Designing a minibinder for a CoA pyrophosphatase

The surface in question combines arginine-rich loops with short strands that carry nonpolar side chains. It belongs to a CoA pyrophosphatase from Actinomycetes, possibly one domain of the full protein, and a 66-residue minibinder covers it with its second and third helices. All structures and binding effects here are computed, and none has been tested by experiment.

Target: MHDRTVAPAQQLARLVESPAPGRWGWSALPRATEGEHRRLRPSAVLVLAAPSGDGDLAFLLVQRSRRMHHHPGELSFPGGGIDPGEGPVEAALRECREETGLIVPPQHVLGTLPALHVRVSGNVVTPVLAWSPHEVHEHGPAEARDLESDAVGWFSRHRLAHPDRRVMVADGKGFTGPGFLTDGGVIWGFTGNVLDWILRETGWERPWDGGRTHRISP

Starting binder: SFADEFAEEVKKAGKNITEDQVDEIFFKYEDKIEEAGGSDEAYGALLNAYVDALIEARKAKAEREQ

The predicted pose of the binder on its target:
Amino acid sequence: MHDRTVAPAQQLARLVESPAPGRWGWSALPRATEGEHRRLRPSAVLVLAAPSGDGDLAFLLVQRSRRMHHHPGELSFPGGGIDPGEGPVEAALRECREETGLIVPPQHVLGTLPALHVRVSGNVVTPVLAWSPHEVHEHGPAEARDLESDAVGWFSRHRLAHPDRRVMVADGKGFTGPGFLTDGGVIWGFTGNVLDWILRETGWERPWDGGRTHRISP
Amino acid sequence: SFADEFAEEVKKAGKNITEDQVDEIFFKYEDKIEEAGGSDEAYGALLNAYVDALIEARKAKAEREQ
């Protein structure tokens, strides 16, 4: 059913009112039991969307520095650990400011999605959904030769949902999950699962070939 | 539900519960969910309850240290 009176922000807001479990998650890879103790780490990410023109919208992602030990070059939502004295919303907004320089007022927060356990890192991540009313222009992270800093990009719904960009990602270590091909790399893992779920639950998903596999090199 | 049982067990441990104790109770109920066949719904409810419990434990600790 097409609802011409429902703005994209309202479609996103509906997600936090009635979360749909089930396909809200992914398989975590088993870890060897011989390693160090893993502790649970409560974390939050900011799933920030903004209008990008012509009725479209874009999501904010950060491409991590290629020099980092954790997640080099990975595309992810801004986010990090929840500090003592703050909740998930405060943590997501603080991390967004620290990582991107963007100050997102609490009034732009739509709510939270159910927490997800990223078993490989021990993070229990609360996605915080937000809508910025100021139009942005789609762009990928800078393809700068400076590999020491994070770069910011706005990824349009149109391009993320495009069937030619949709893949299943396999990491050769047991992970298989939805992904998105971009000019800056492949979005997968936690970030890919969240975006996949959003596209499906809002009805923004277009038919795509779930048999198309993209392998992540070790 | 296992999430309700988790929350009740955390509550019975009292306001002096530590973050490590919250984690230990979480893994106990994670195991129970796995033994019962596992479902994303049950697991998600447990995770939400865990985040709430941890934040409350941190808040109670801060109040004791005032």

Each step mutates the binder and is compared with the parent, the best design up to that point.

Step 1. Binder Leu47, on helix 3, rests against target Ala115, Leu116, His117 and Val124. How does Leu47Ala affect the favorability of binding?

Prediction: It falls sharply. The model finds no dependable placement for the variant, probably because this parent relies on the nonpolar contact that leucine supplies.

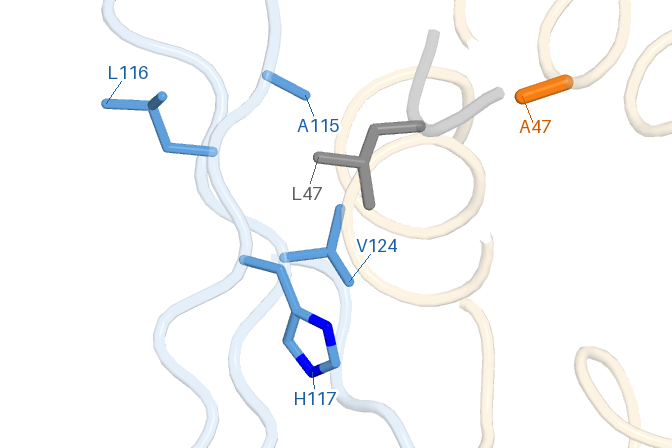
Leu47Ala overlaid on the parent's pose near target Ala115, Leu116, His117 and Val124, with the old side chain gray, the new one orange and target residues blue. In every panel, a dashed line is a polar contact in that particular model; the discussion ignores those that don't recur across predictions.

Step 2. On helix 2, binder Phe26 touches target Leu40 and Glu30 forms a salt bridge with target Arg119. On helix 3, Tyr50 meets target Leu40 and Val124. Does Phe26Ile/Glu30Pro/Tyr50Phe raise binding?

Prediction: It doesn't; it lowers it. The binding position becomes uncertain. Proline removes a charge and may distort the helix, though any of the three mutations could contribute.

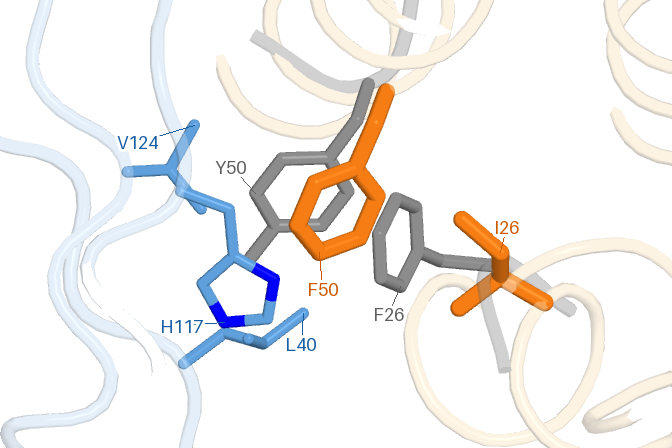
Tyr50Phe and Phe26Ile overlaid on the parent's pose beside target Leu40, His117 and Val124.

Step 3. Binder Asp23, on helix 2, lies against target Leu40, while neighboring Val22 and helix 3's Ala62 make no lasting target contact. What is the expected outcome of Val22Ile/Asp23Glu/Ala62Leu?

Prediction: Probably much improved binding, and this variant becomes the parent. Glu23 lies against target Arg39 and Leu40, forming a salt bridge with the first and a hydrogen bond to the backbone of the second. Leu62 grazes target Pro84 and Gly85, and Ile22 still lacks a steady partner. Glutamate's longer reach into the basic loop is a plausible explanation, but the three mutations share the credit.

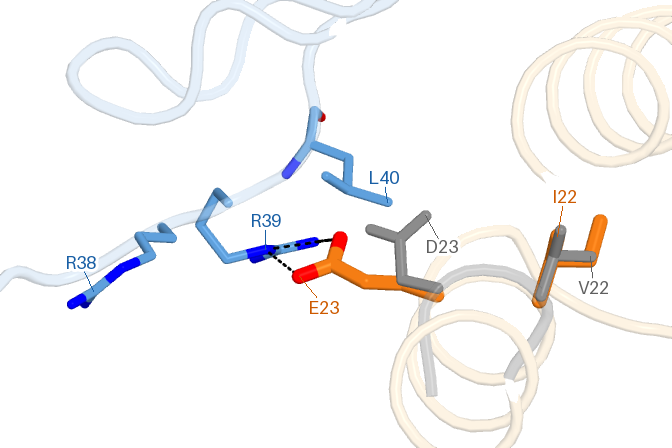
Asp23Glu and Val22Ile with target Arg38, Arg39 and Leu40.

Step 4. Along helix 3, binder Tyr43 brushes target Arg119, Leu47 covers the patch around target Leu116, and Asn48 hydrogen-bonds to the backbone of target Ala115. Will Tyr43Ile/Leu47Ile/Asn48Tyr let the binder engage more strongly?

Prediction: No, far less strongly. No reliable complex emerges. Losing the asparagine's bond and adding two beta-branched side chains, which suit helices less well than leucine, could both matter.

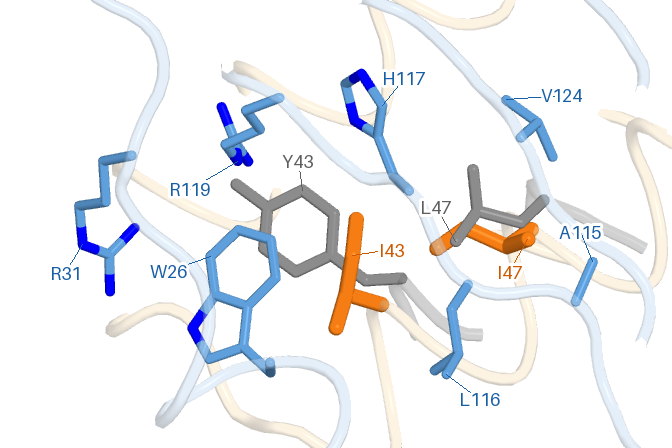
Leu47Ile and Tyr43Ile near target Trp26, Ala115, Leu116, His117 and Arg119.

Step 5. Binder Asp20 and Glu23 form salt bridges with target Arg39, and Glu30 forms one with target Arg119. Glu23 also holds target Leu40. Should we expect Asp20Asn/Glu23Gln/Glu30Phe to boost binding?

Prediction: No, expect a steep decline. The binder has no settled position. Three negative charges disappear from helix 2, which probably weakens its attraction to the arginines.

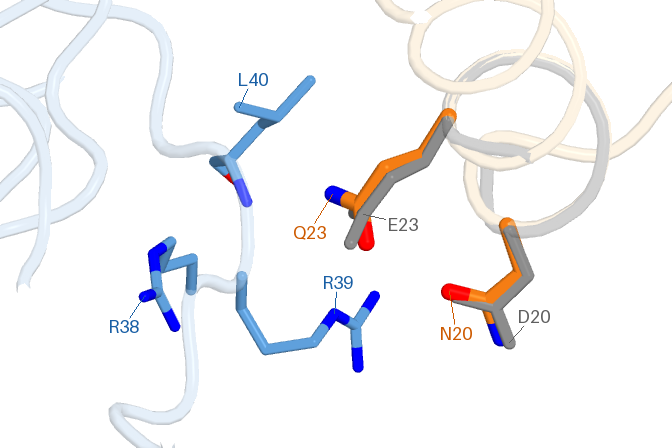
Glu23Gln and Asp20Asn overlaid on the parent's pose by target Arg38, Arg39 and Leu40.

Step 6. Binder Glu30 pairs with target Arg119, Asp40 near the start of helix 3 skims target Arg23 and Ser27, and Tyr50 sits on target Leu40 and Val124. What does Glu30Val/Asp40Ile/Tyr50Arg do to the favorability of binding?

Prediction: It goes down a long way. The model cannot place this variant with confidence. Removing two acids and putting a positive charge against nonpolar residues seems a poor match for this surface.

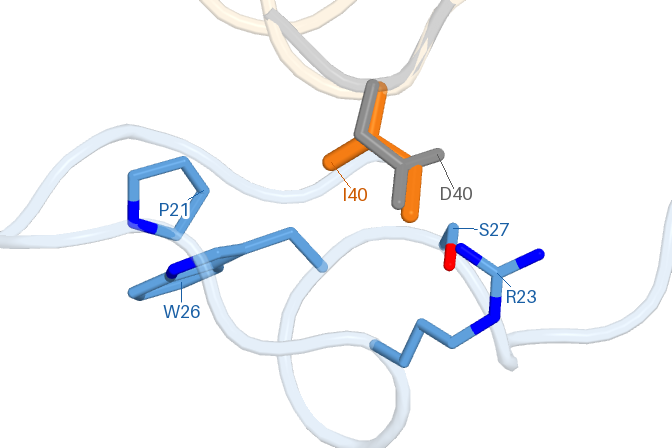
Asp40Ile overlaid on the parent's pose near target Pro21, Arg23, Trp26 and Ser27.

Step 7. Late in helix 3, binder Arg58 hydrogen-bonds to the backbone of target Ile82. Does Arg58Lys strengthen binding?

Prediction: It doesn't; it weakens it greatly. The docking becomes unreliable even though the charge is kept. Arginine's reach and its flat head, rich in hydrogen-bond donors, therefore seem to matter more than charge alone.

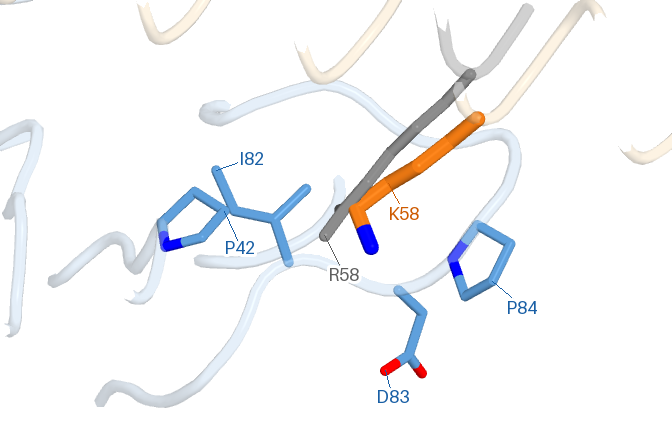
Arg58Lys with target Pro42, Ile82, Asp83 and Pro84.

Step 8. Binder Asp40 lightly touches target Arg23 and Ser27, Leu47 lies on the patch around target Leu116, and Val51 grazes target Pro88, Ala115, Val124 and Thr126. What outcome is expected from Asp40His/Leu47Gln/Val51Ala?

Prediction: Probably much diminished binding. No trustworthy arrangement appears. A polar glutamine beside a shortened residue 51 may suit the nonpolar patch poorly, but the lost acid could count too.

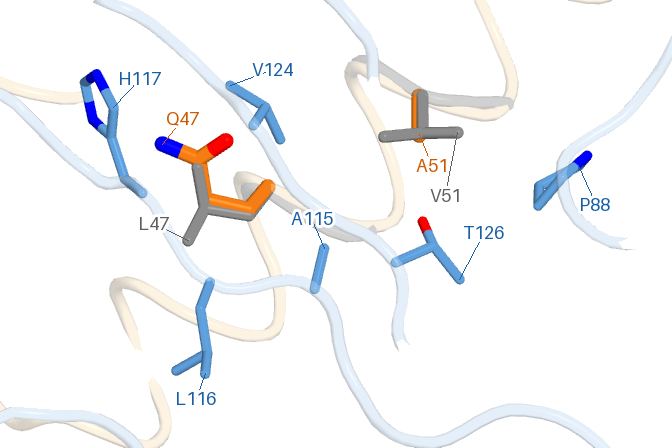
Leu47Gln and Val51Ala overlaid on the parent's pose by target Pro88, Ala115, Leu116 and Val124.

Step 9. Binder Phe26 leans on target Leu40. Will Phe26Tyr give a stronger hold?

Prediction: No, a much weaker one. Tyr26 still meets Leu40, while binder Tyr43 gains contact with target Arg31 and binder Leu62 with target Pro84. These contacts do not explain the loss, though the added hydroxyl may be costly to bury.

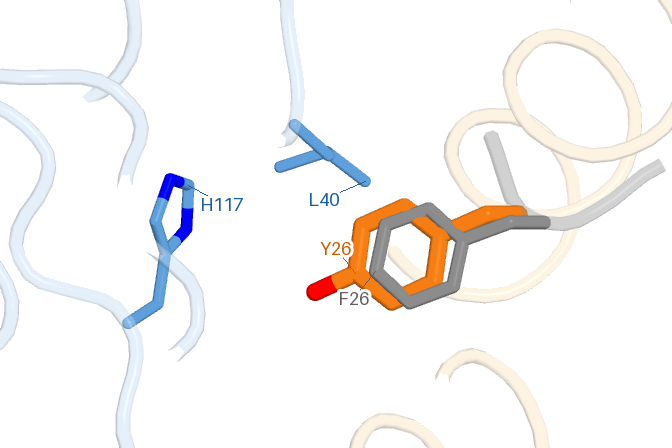
Phe26Tyr beside target Leu40 and His117.

Step 10. The parent's Phe26 presents a single ring to target Leu40. Should we expect a boost from Phe26Trp?

Prediction: No, expect a large decline. The modeled complex loses its definition, perhaps because the double ring fits poorly in a space suited to phenylalanine.

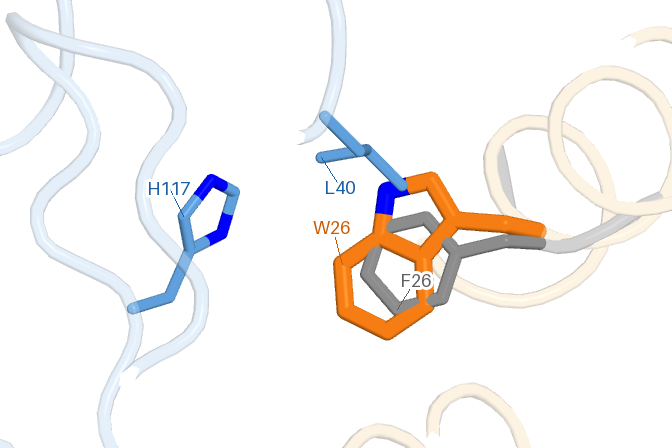
Phe26Trp overlaid on the parent's pose beside target Leu40 and His117.

Step 11. Binder Tyr43 makes only slight contact with target Arg119. How does the favorability of binding respond to Tyr43Phe?

Prediction: It drops sharply, and the binder's placement is uncertain. So slight a contact hardly explains this. The hydroxyl is the only group removed, and its hydrogen bond to Arg119 in the starting design suggests a useful polar role.

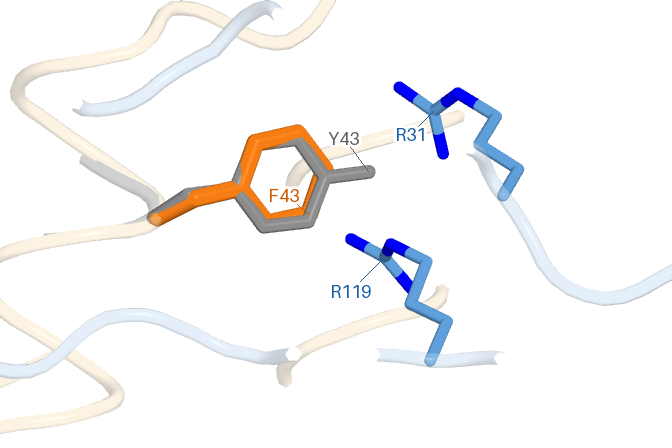
Tyr43Phe overlaid on the parent's pose near target Arg31 and Arg119.

Step 12. In the current parent, binder Leu47 contacts target Ala115, Leu116, His117 and Val124. Does Leu47Ala raise binding here?

Prediction: It does, and the variant becomes the parent. Ala47 touches only target Ala115, but binder Phe26 now reaches target His117, and binder Glu30 hydrogen-bonds to that histidine. The smaller side chain may let helix 2 settle closer. The same mutation fared badly in step 1, so its value appears to depend on the mutations inherited from step 3.

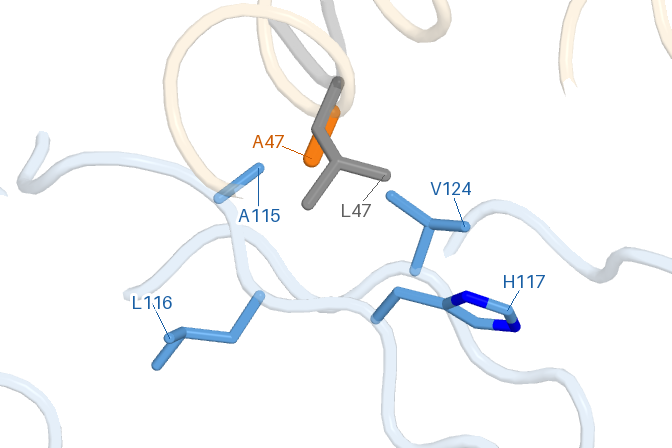
Leu47Ala with target Ala115, Leu116, His117 and Val124.

Step 13. Binder Arg58 bonds to the backbone of target Ile82 and now also lies against target Pro84. What is the likely outcome of Arg58Tyr?

Prediction: Probably far weaker binding. Tyr58 keeps the proline contact but loses the hydrogen bond. Together with the lysine result, this suggests that arginine's backbone bond is hard to replace.

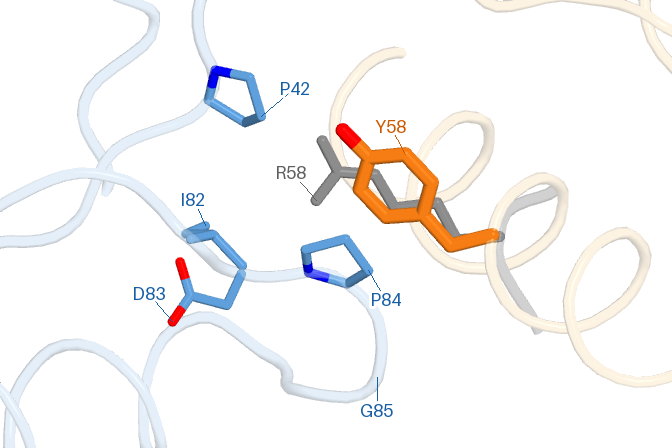
Arg58Tyr near target Ile82, Asp83, Pro84 and Gly85.

Step 14. Binder Asp40 touches target Trp26 and hydrogen-bonds to the backbone of target Ser27. Binder Ala47 rests on target Ala115, and Asn48 bonds to that residue's backbone. Will Asp40Gln/Ala47Tyr/Asn48Ile make the binder engage more strongly?

Prediction: No, less strongly. Gln40 bonds to target Ser27 and touches Ala28. Tyr47 covers target Ala115, Leu116 and His117 and bonds to Arg119, while Ile48 meets target Pro114. The new contacts may fail to repay the lost acid and the lost bond to Ala115.

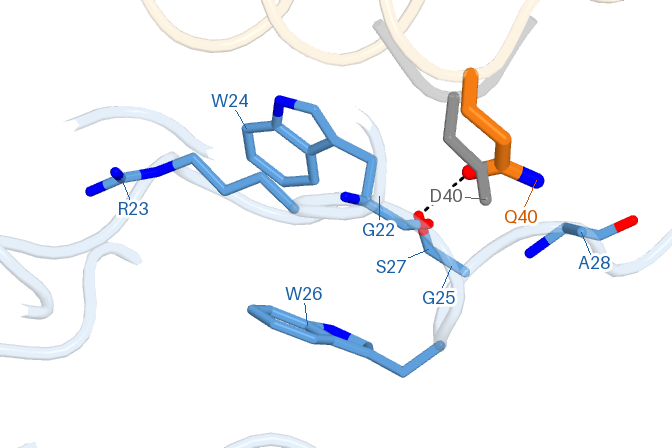
Asp40Gln by target Arg23, Trp26, Ser27 and Ala28.

Step 15. On helix 2, binder Phe27 lies against target Arg38 and Leu40, and Asp31 forms a salt bridge with that arginine. Binder Leu62 just reaches target Gly85. Should we expect Phe27Leu/Asp31Ile/Leu62Met to boost binding?

Prediction: No, expect little change, so the parent stays. Leu27 shifts to target His37, Ile31 has no steady partner, and Met62 rests on target Pro84 and Gly85. Gains may offset losses, or these positions may simply be tolerant.

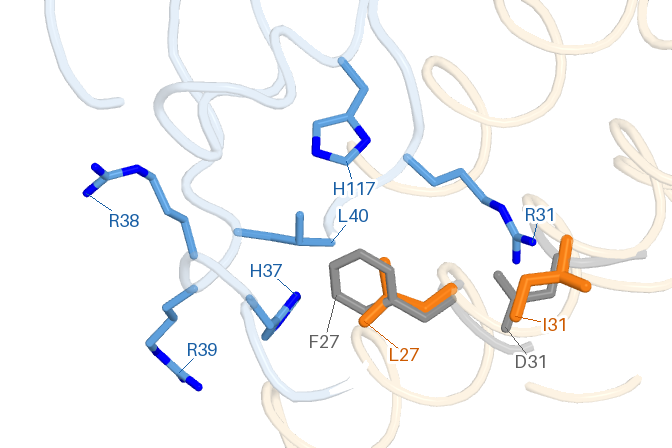
Phe27Leu and Asp31Ile near target His37, Arg38 and Leu40.

Step 16. Binder Phe26 now spans target Leu40 and His117. How does Phe26Ile affect the favorability of binding?

Prediction: It goes down greatly, with no dependable docking. Isoleucine is nonpolar too, so the shape of the flat ring is probably what counts.

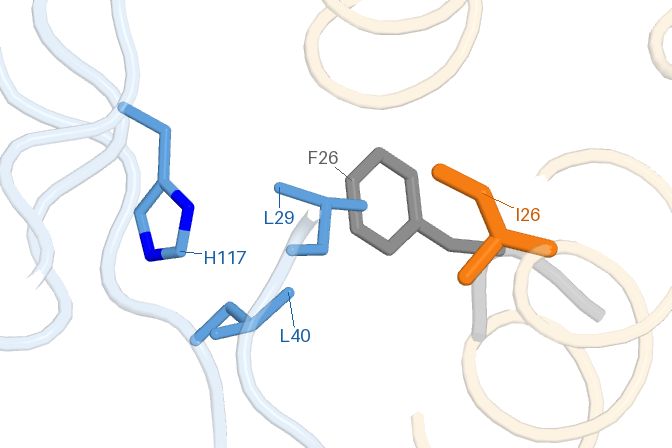
Phe26Ile with target Leu29, Leu40 and His117.

Step 17. Binder Phe26 contacts target Leu40 and His117, Asp40 holds target Trp26 and Ser27, and Leu62 skims target Gly85. Does Phe26Asp/Asp40Val/Leu62Arg raise binding?

Prediction: It doesn't; it lowers it a great deal. The model leaves the binding position unresolved. A charge in place of the ring is a likely cause, although the other mutations may add to the damage.

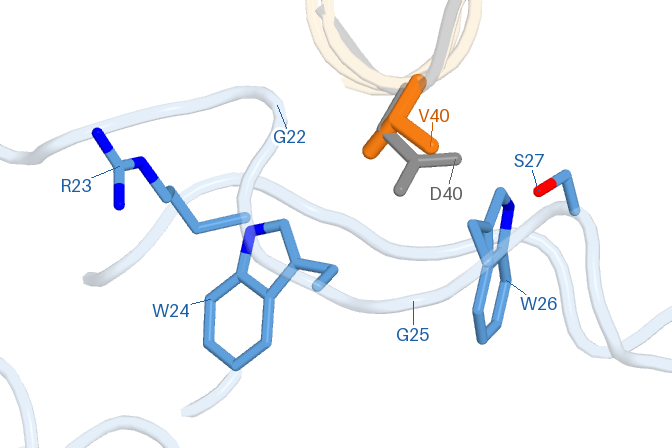
Asp40Val overlaid on the parent's pose near target Arg23, Trp24, Trp26 and Ser27.

The best design overall comes from step 12 and carries Val22Ile/Asp23Glu/Leu47Ala/Ala62Leu. Its interface is modeled with confidence, and it is predicted to bind far better than the start.

Final binder: SFADEFAEEVKKAGKNITEDQIEEIFFKYEDKIEEAGGSDEAYGALANAYVDALIEARKAKLEREQ

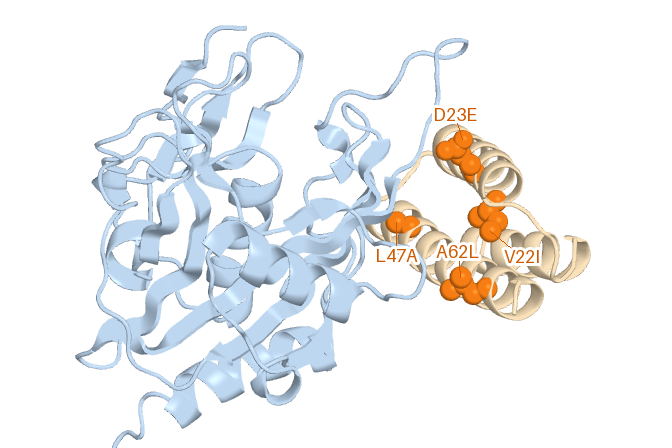
The whole final complex, with the target pale blue, the binder pale orange and side chains that differ from the start as orange spheres.

The predictions favor a binder with a nonpolar center flanked by acids. Around target Leu40, they favor phenylalanine at binder position 26, where tyrosine, tryptophan and isoleucine each do much worse. Binder Tyr50 and Leu54 extend the packing to target Val124 and Pro42, though neither is tested alone. On helix 2, Glu23 holds the backbone of target Leu40, Glu30 engages target His117 and Arg119, and Glu34 pairs with target Arg31. Positions 27, 31 and 62 appear more forgiving, at least when changed together.

On helix 3, the predictions favor tyrosine at 43 against target Trp26 and Arg119, and arginine at 58 for the backbone of target Ile82. Asp40 and Asn48 add backbone hydrogen bonds, with less direct evidence of their worth. Alanine is favored at 47, but only with the step 3 mutations in place. The changes to avoid are stripping several acids at once and making seemingly mild swaps at 26, 43 or 58, where the model prefers a particular side chain over its close relatives.